The target is a bacterial UPF0175 family protein, or possibly one domain of it: MSLLLDIPDTVLEAMRIPPQERAQRLKTELAVLLYAQGILPFSKACELAGMSRLEFSLLLGKRGIPRQYTEQDLQDDLNYAMRE

The starting antibody Fv, numbered sequentially along each chain: VH: QVQLQQWGAGLLKPSETLSLTCAVYGGSFSGHSLSWIRQPPGKGLEWIGEILSFGEINYNPSLKSRVTISVDTSKNQFSLKLSSVTAADTAVYYCARFPLDDDDVEGSNWGQGTLVTVSS VL: DVVMTQSPLSLPVTPGEPASISCRSSQSLLVEDGISVLDWYLQKPGQSPQLLIYLGSNRASGVPDRFSGSGSGTDFTLKISRVEAEDVGVYYCMQRALAPTTFGQGTKVEIK

Predicted complex (target, then binder):
């Protein structure tokens, strides 16, 4: 079951983001923020942003956000390495 | 094959604005970053800035006050503007496309370059 | 800024002999476990840079297998097992792990 957020029209109209790009941009910013605050693990932040692990890693690096390596991240890395 | 073609004026006077455009053929912006890079004659490569696939823009701090990079996704094009040019801005300017995924066999793609000369 | 330092800056070679170019970064280029975002380019005279090696060790499509990349983190090496005349030009390492993207100074490879 997905979560829907209701963002007021007056807030949307104040955003300096093209309307077609708003949803993706918001997901990306949430993924970065929740990851940086330790709320989402790396693999789930990638999933929210719709990005590969490399793409999200590059985004974090270019913003100066350190990668937080956890036990879950280790398990996700092992599962990824065993694919295909 | 992905191919980048670039165009713009190659001869400028001091204080003018450099303007270049790059079109990407045979590939998309998705999963890639789009960059401008320059090379003064006989010298090394200097990164100017980039647009990431989701619209984030990063500039070289040494140029940030004078540079604007923009994208037109409907035309598969991205552009460089560099204001207030001087002779120090004389260089070959390249557009380039870099993959953000580790299994992208297409690799990086570069335009053929545009020599921009700033005369006295 | 991440400083990329290449060694040597000039490399005269004899065809058929091996060649090796070193690239060192001032900061780690690891972004995901096992992946270093370091690319190698060859710029032949009068041409755009062309990709040889991406992400530390992966050979780009169409690049001969005499080229190989190795290293991780901060220390990287490009090797040419048997230099050919067409391999002359300037070799650059490039990091794109951190903004701003930065290049090594270049290594000029030429036939002696």

Nothing here was tested experimentally: every structure and effect on binding is a prediction.

## Variant 1

Heavy N58S, light R96L and light A99K all alter neighbors of target K62: N58 grazes it, R96 makes a backbone hydrogen bond to it, and A99 rests against it. The variant ranks lower than the start, with no reliable pose. Placing lysine beside lysine may cause repulsion.

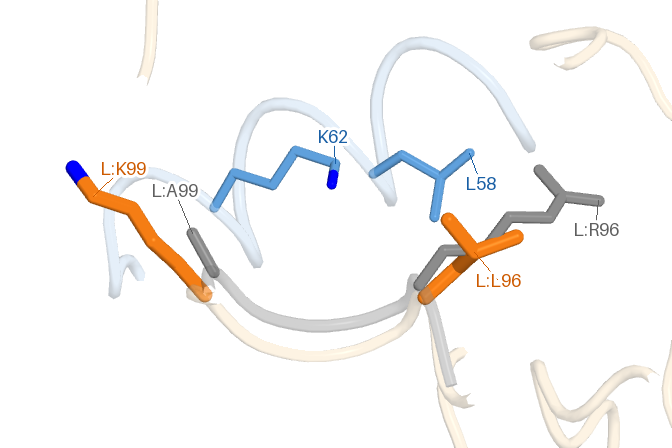
Light A99K and R96L overlaid on the earlier pose near target L58 and K62, with old side chains gray, new ones orange and target residues blue. These views use one predicted model apiece and draw its polar contacts as dashes; the discussion ignores those that don't recur across predictions.

## Variant 2

Heavy G31A changes a residue brushing target E55, heavy F54Y a ring against target M51 and L59, and light E32P a salt-bridge partner of target R53. The set is predicted to be neutral and is not kept. Y54 additionally reaches target R25 and T28, while P32 meets target F42, S57 and R67, so extra packing may offset the lost bridge.

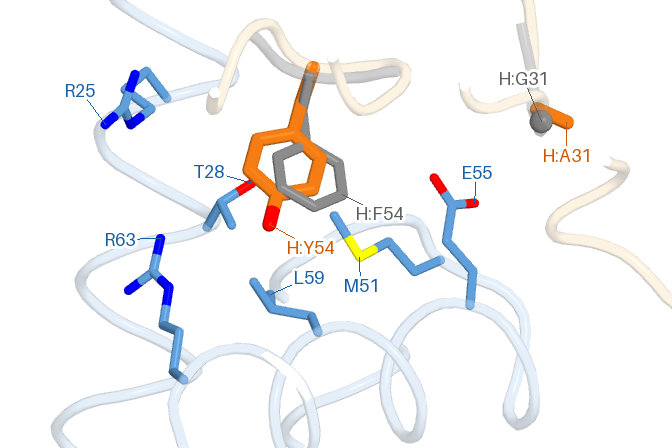
Heavy F54Y and G31A with target R25, T28, M51, E55 and L59.

## Variant 3

Heavy D102Y replaces an acid skimming target L54, and light R96W the residue hydrogen-bonded to target K62. The modelled interface deteriorates. Without a dependable pose, contacts cannot explain why.

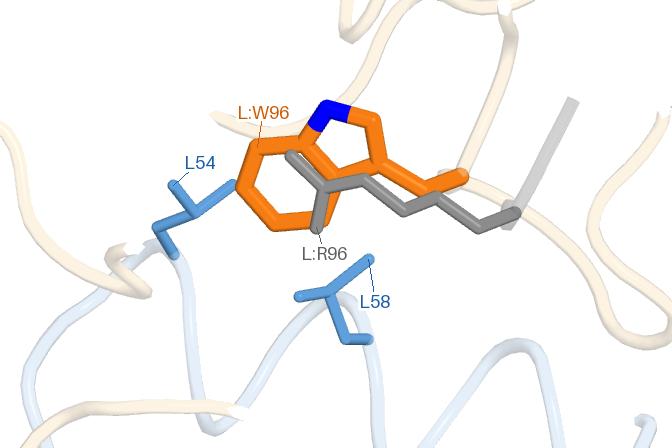
Light R96W with target L54 and L58.

## Variant 4

Heavy F54L removes the ring against target M51 and L59, while light R96F adds one by target K62. The pair is computed to be unfavorable. Its placement is uncertain, and either edit could be responsible.

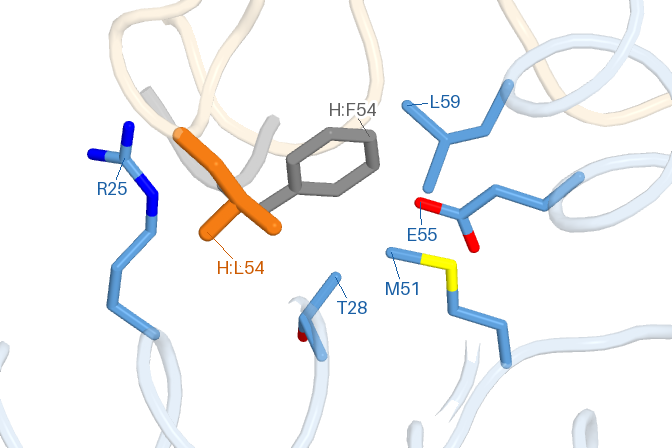
Heavy F54L with target M51, E55 and L59.

## Variant 5

Heavy D101L removes a charge at the fringe of target S52 and L54, and light L98I reshapes a contact with target G61. A weaker binder is expected. No convincing pose emerges; the aspartate may help shape its loop.

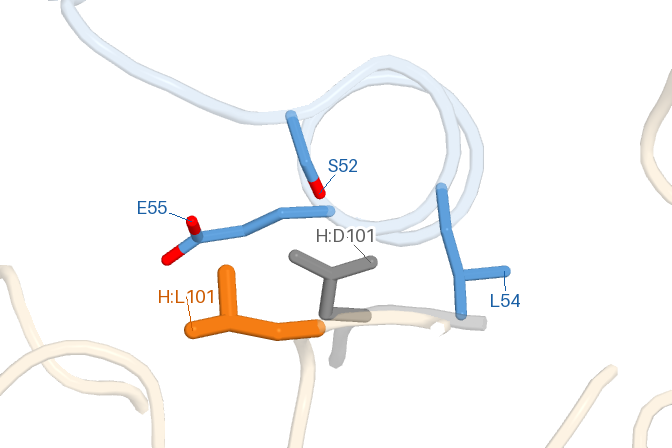
Heavy D101L with target S52, L54 and E55.

## Variant 6

The edits are light L30V, V31N and A97Y. L30 has no steady contact, V31 lies against target S57, and A97 only skims target L58, G61 and K62. This variant ranks far higher and becomes the best design so far.

N31 hydrogen-bonds to target S57. Y97 covers target S57, L58 and G61 and makes a backbone hydrogen bond with target K62, which also gains a bond from light T101. A polar partner for the serine and a broad ring against the helix probably outweigh some packing lost elsewhere, though no edit is isolated.

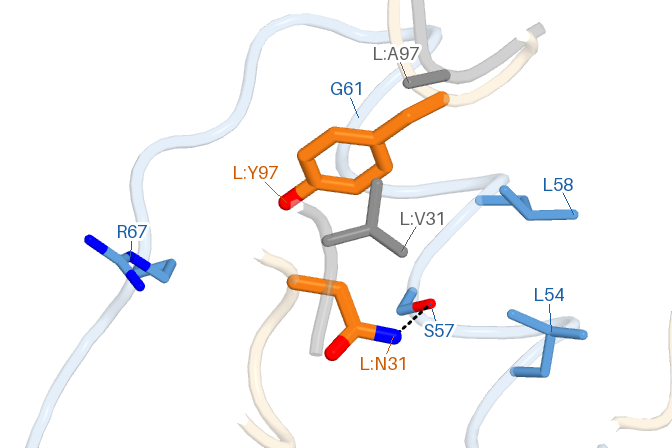
Light A97Y and V31N with target S57, L58 and G61.

## Variant 7

Heavy E50D shortens the acid salt-bridged to target K62, light V37W enlarges a marginal neighbor of target L54 and L58, and light R96I alters the backbone partner of K62. The modelled interface deteriorates sharply. W37 gains packing and I96 keeps the bond, but D50 loses the bridge, probably for lack of reach. Heavy L100 also loses its backbone bond to target E55.

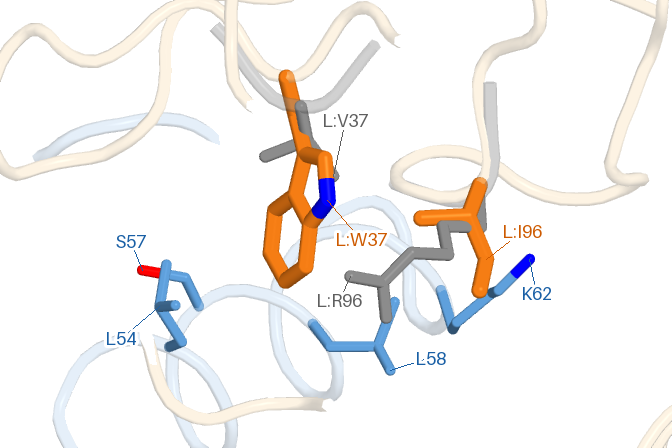
Light V37W and R96I with target L54, S57, L58 and K62.

## Variant 8

Light V30N, N31S and L55I change residues that respectively brush target R67, hydrogen-bond to target S57 and contact target L54. Together they are predicted to be deleterious. I55 keeps its contact, but S31 loses the bond, perhaps because serine is too short. Heavy S53's bond to target E55 also disappears.

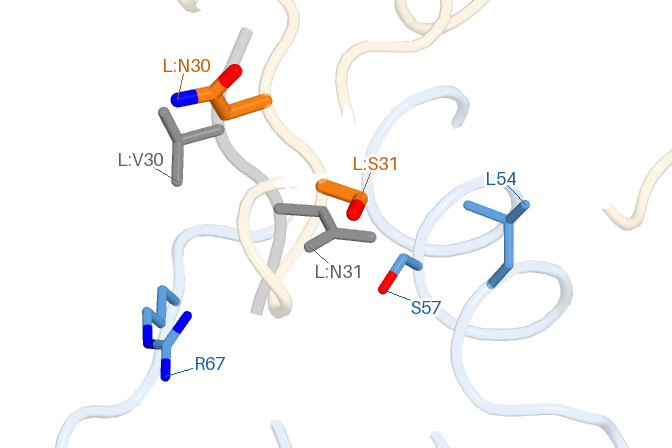
Light N31S and V30N with target L54, S57 and R67.

## Variant 9

Light R96W and A99L again address target K62, which R96 binds through the backbone and A99 leans on. The modelled interface improves, making this the best design so far. W96 keeps the bond and adds packing against target L58, a plausible hydrophobic gain, while L99 stays against K62. R96W also featured in lower-ranked variant 3, so its value may depend on the accompanying residues.

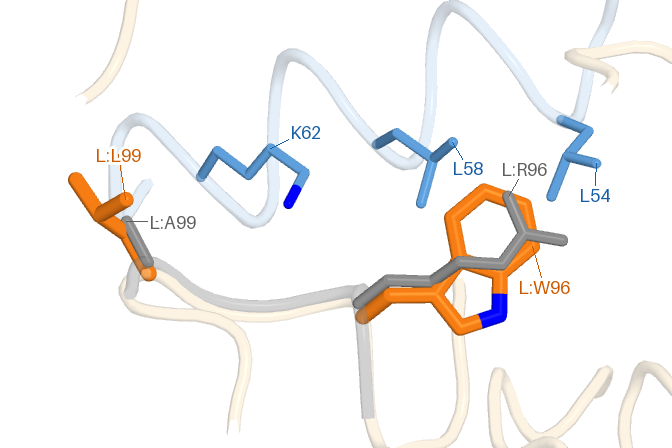
Light R96W and A99L with target L54, L58 and K62.

## Variant 10

Light N31V, W96R and Y97A restore starting residues at contacts with target S57, L58, G61 and K62. A much weaker binder is expected. All three now make only glancing contact and lose their hydrogen bonds, suggesting that the asparagine and two rings matter as a group.

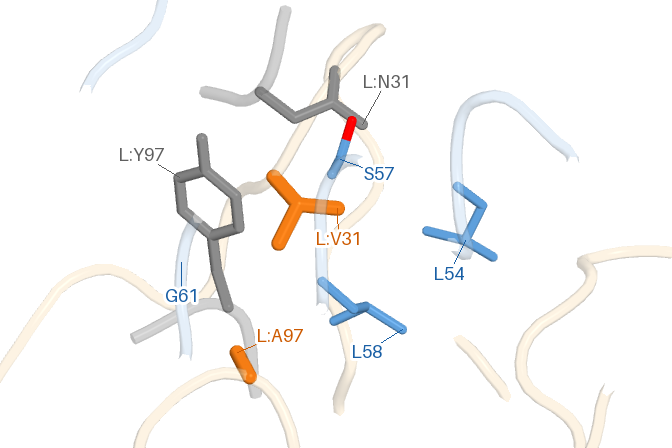
Light Y97A and N31V with target S57, L58 and G61.

## Variant 11

Heavy F54L, light L55P and light L98S alter contacts with target M51, L54 and G61, respectively. The result ranks far lower, lacking a credible pose. Proline may distort its loop, and serine offers less nonpolar surface.

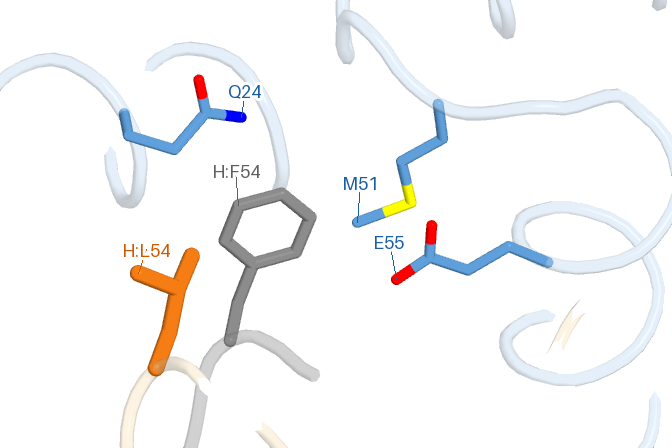
Heavy F54L overlaid on the earlier pose near target Q24, M51 and E55.

## Variant 12

The edits are heavy F54I, L100A and D102Y. F54 contacts target M51, L100 rests on target E55 and bonds through its backbone to target S52, and D102 grazes target L54. The combination is predicted to be beneficial and becomes the best design so far.

I54 spans target T28, M51 and L59. A100 keeps the backbone bond, which needs no large side chain, and Y102 lies against target R53 and L54. Broader packing probably helps, although D102Y's presence in variant 3 again suggests that context matters.

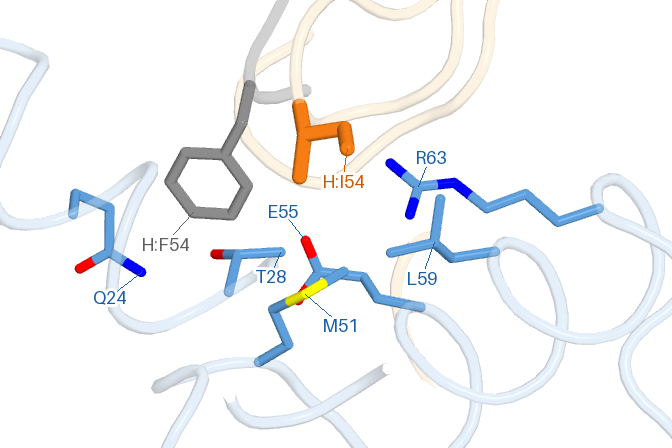
Heavy F54I with target T28, M51 and L59.

## Variant 13

Heavy E56W replaces an acid that bridges to target R63 but sits near the like-charged target E29. Heavy A100Y and light V30Y enlarge residues beside target S52 and R67, respectively. The set is computed to be strongly unfavorable. No trustworthy pose remains, possibly because of crowding or the missing bridge.

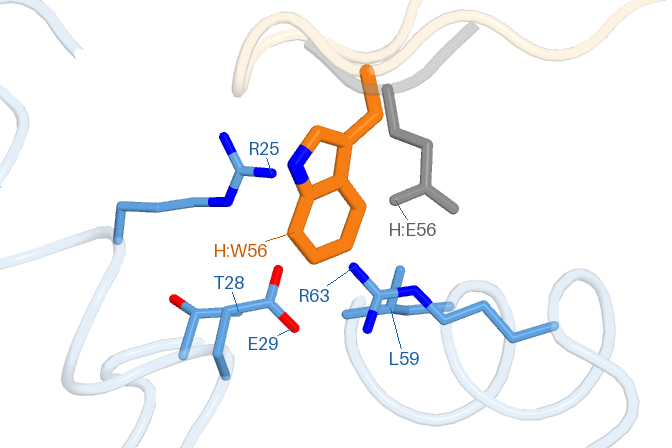
Heavy E56W overlaid on the earlier pose near target E29 and R63.

## Variant 14

Heavy D101T changes a faint contact with target S52 and L54, and light V30L one with target R67. The variant ranks far lower, with no settled pose. Such slight contacts do not explain the drop.

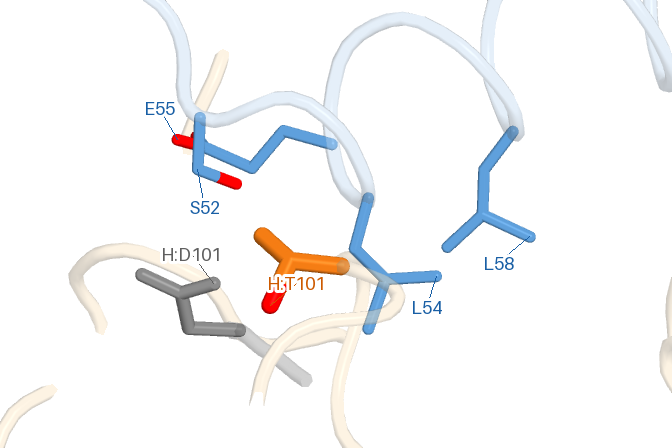
Heavy D101T overlaid on the earlier pose near target S52 and L54.

## Variant 15

Heavy S53T alters the hydrogen-bond partner of target E55, heavy D101E lengthens the acid near target S52 and L54, and light D33V replaces a salt-bridge partner of target R53. The modelled interface deteriorates greatly. T53 loses steady contact, V33 touches target F42 and R53 without the bridge, and heavy I54 leaves target T28 and M51. Losing two polar anchors is a likely cause.

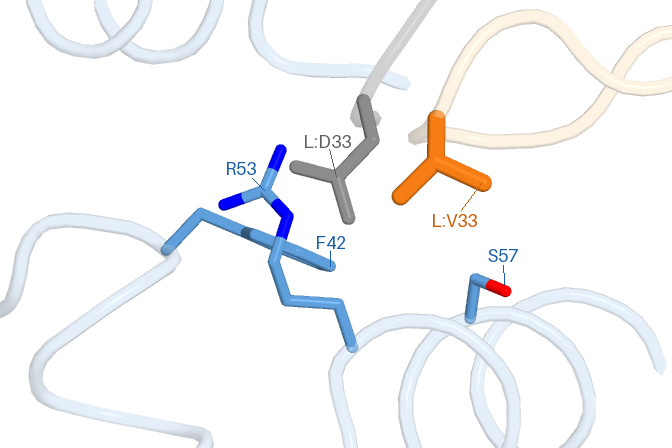
Light D33V with target F42, R53 and S57.

## Variant 16

Heavy I54M changes the contact with target T28, M51 and L59, and light Y97R replaces the ring over target G61. The pair is predicted to be strongly deleterious, and no reliable pose forms. Two flexible side chains may fit less snugly, and arginine brings positive charge near target K62.

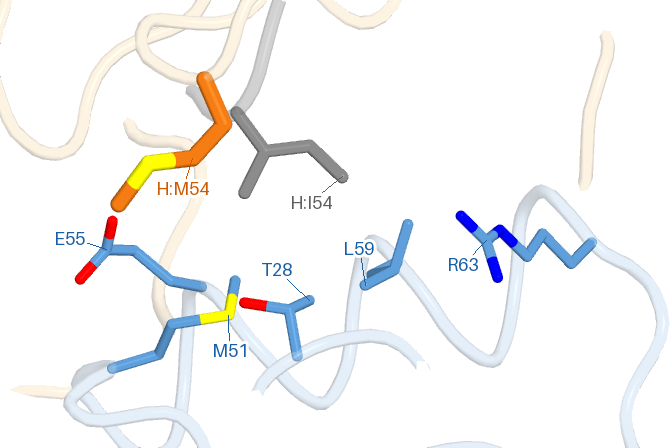
Heavy I54M overlaid on the earlier pose near target T28, M51 and L59.

## What the predictions favor

The best design overall is variant 12, carrying heavy F54I, L100A and D102Y with light L30V, V31N, R96W, A97Y and A99L. It ranks far higher than the start, and its interface is modelled with confidence.

Its sequence: VH: QVQLQQWGAGLLKPSETLSLTCAVYGGSFSGHSLSWIRQPPGKGLEWIGEILSIGEINYNPSLKSRVTISVDTSKNQFSLKLSSVTAADTAVYYCARFPADYDDVEGSNWGQGTLVTVSS VL: DVVMTQSPLSLPVTPGEPASISCRSSQSLVNEDGISVLDWYLQKPGQSPQLLIYLGSNRASGVPDRFSGSGSGTDFTLKISRVEAEDVGVYYCMQWYLLPTTFGQGTKVEIK

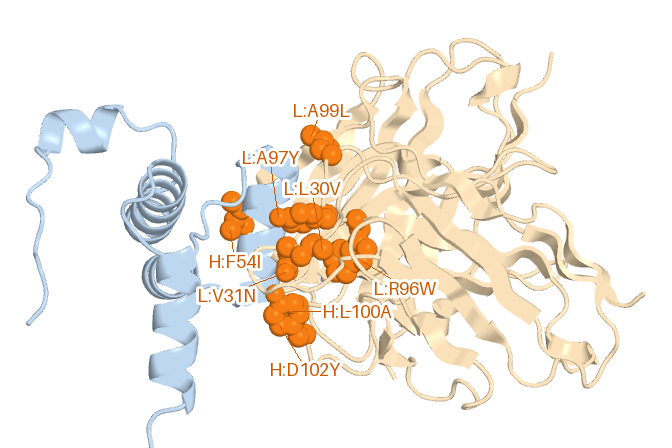
The final complex, with target pale blue, binder pale orange and side chains differing from the start as orange spheres.

The predictions favor a binder that covers the target helix from R53 to R63, though edits were always tested in groups. Its basic residues suit acidic partners: light D33 for R53, heavy E50 for K62 and heavy E56 for R63. Small polar side chains supply hydrogen bonds: heavy S53 to target E55, light N31 to target S57 and light T101 to target K62.

Nonpolar surfaces suit aromatic and aliphatic residues: light W96 against target L54 and L58, light Y97 and L98 over target G61, heavy Y102 against target R53 and L54, and heavy I54 across target T28, M51 and L59. Light L99 flanks target K62, while alanine suffices for heavy 100's backbone bond.

The predictions argue against shortening or removing those acids, adding positive charge near target K62, and giving up the asparagine and rings at light 31, 96 and 97. Hydrophobicity alone seems insufficient at heavy 54, where leucine and methionine appear only in lower-ranked variants. Heavy D101 is also best left alone: despite its slight contact, every variant replacing it ranks lower.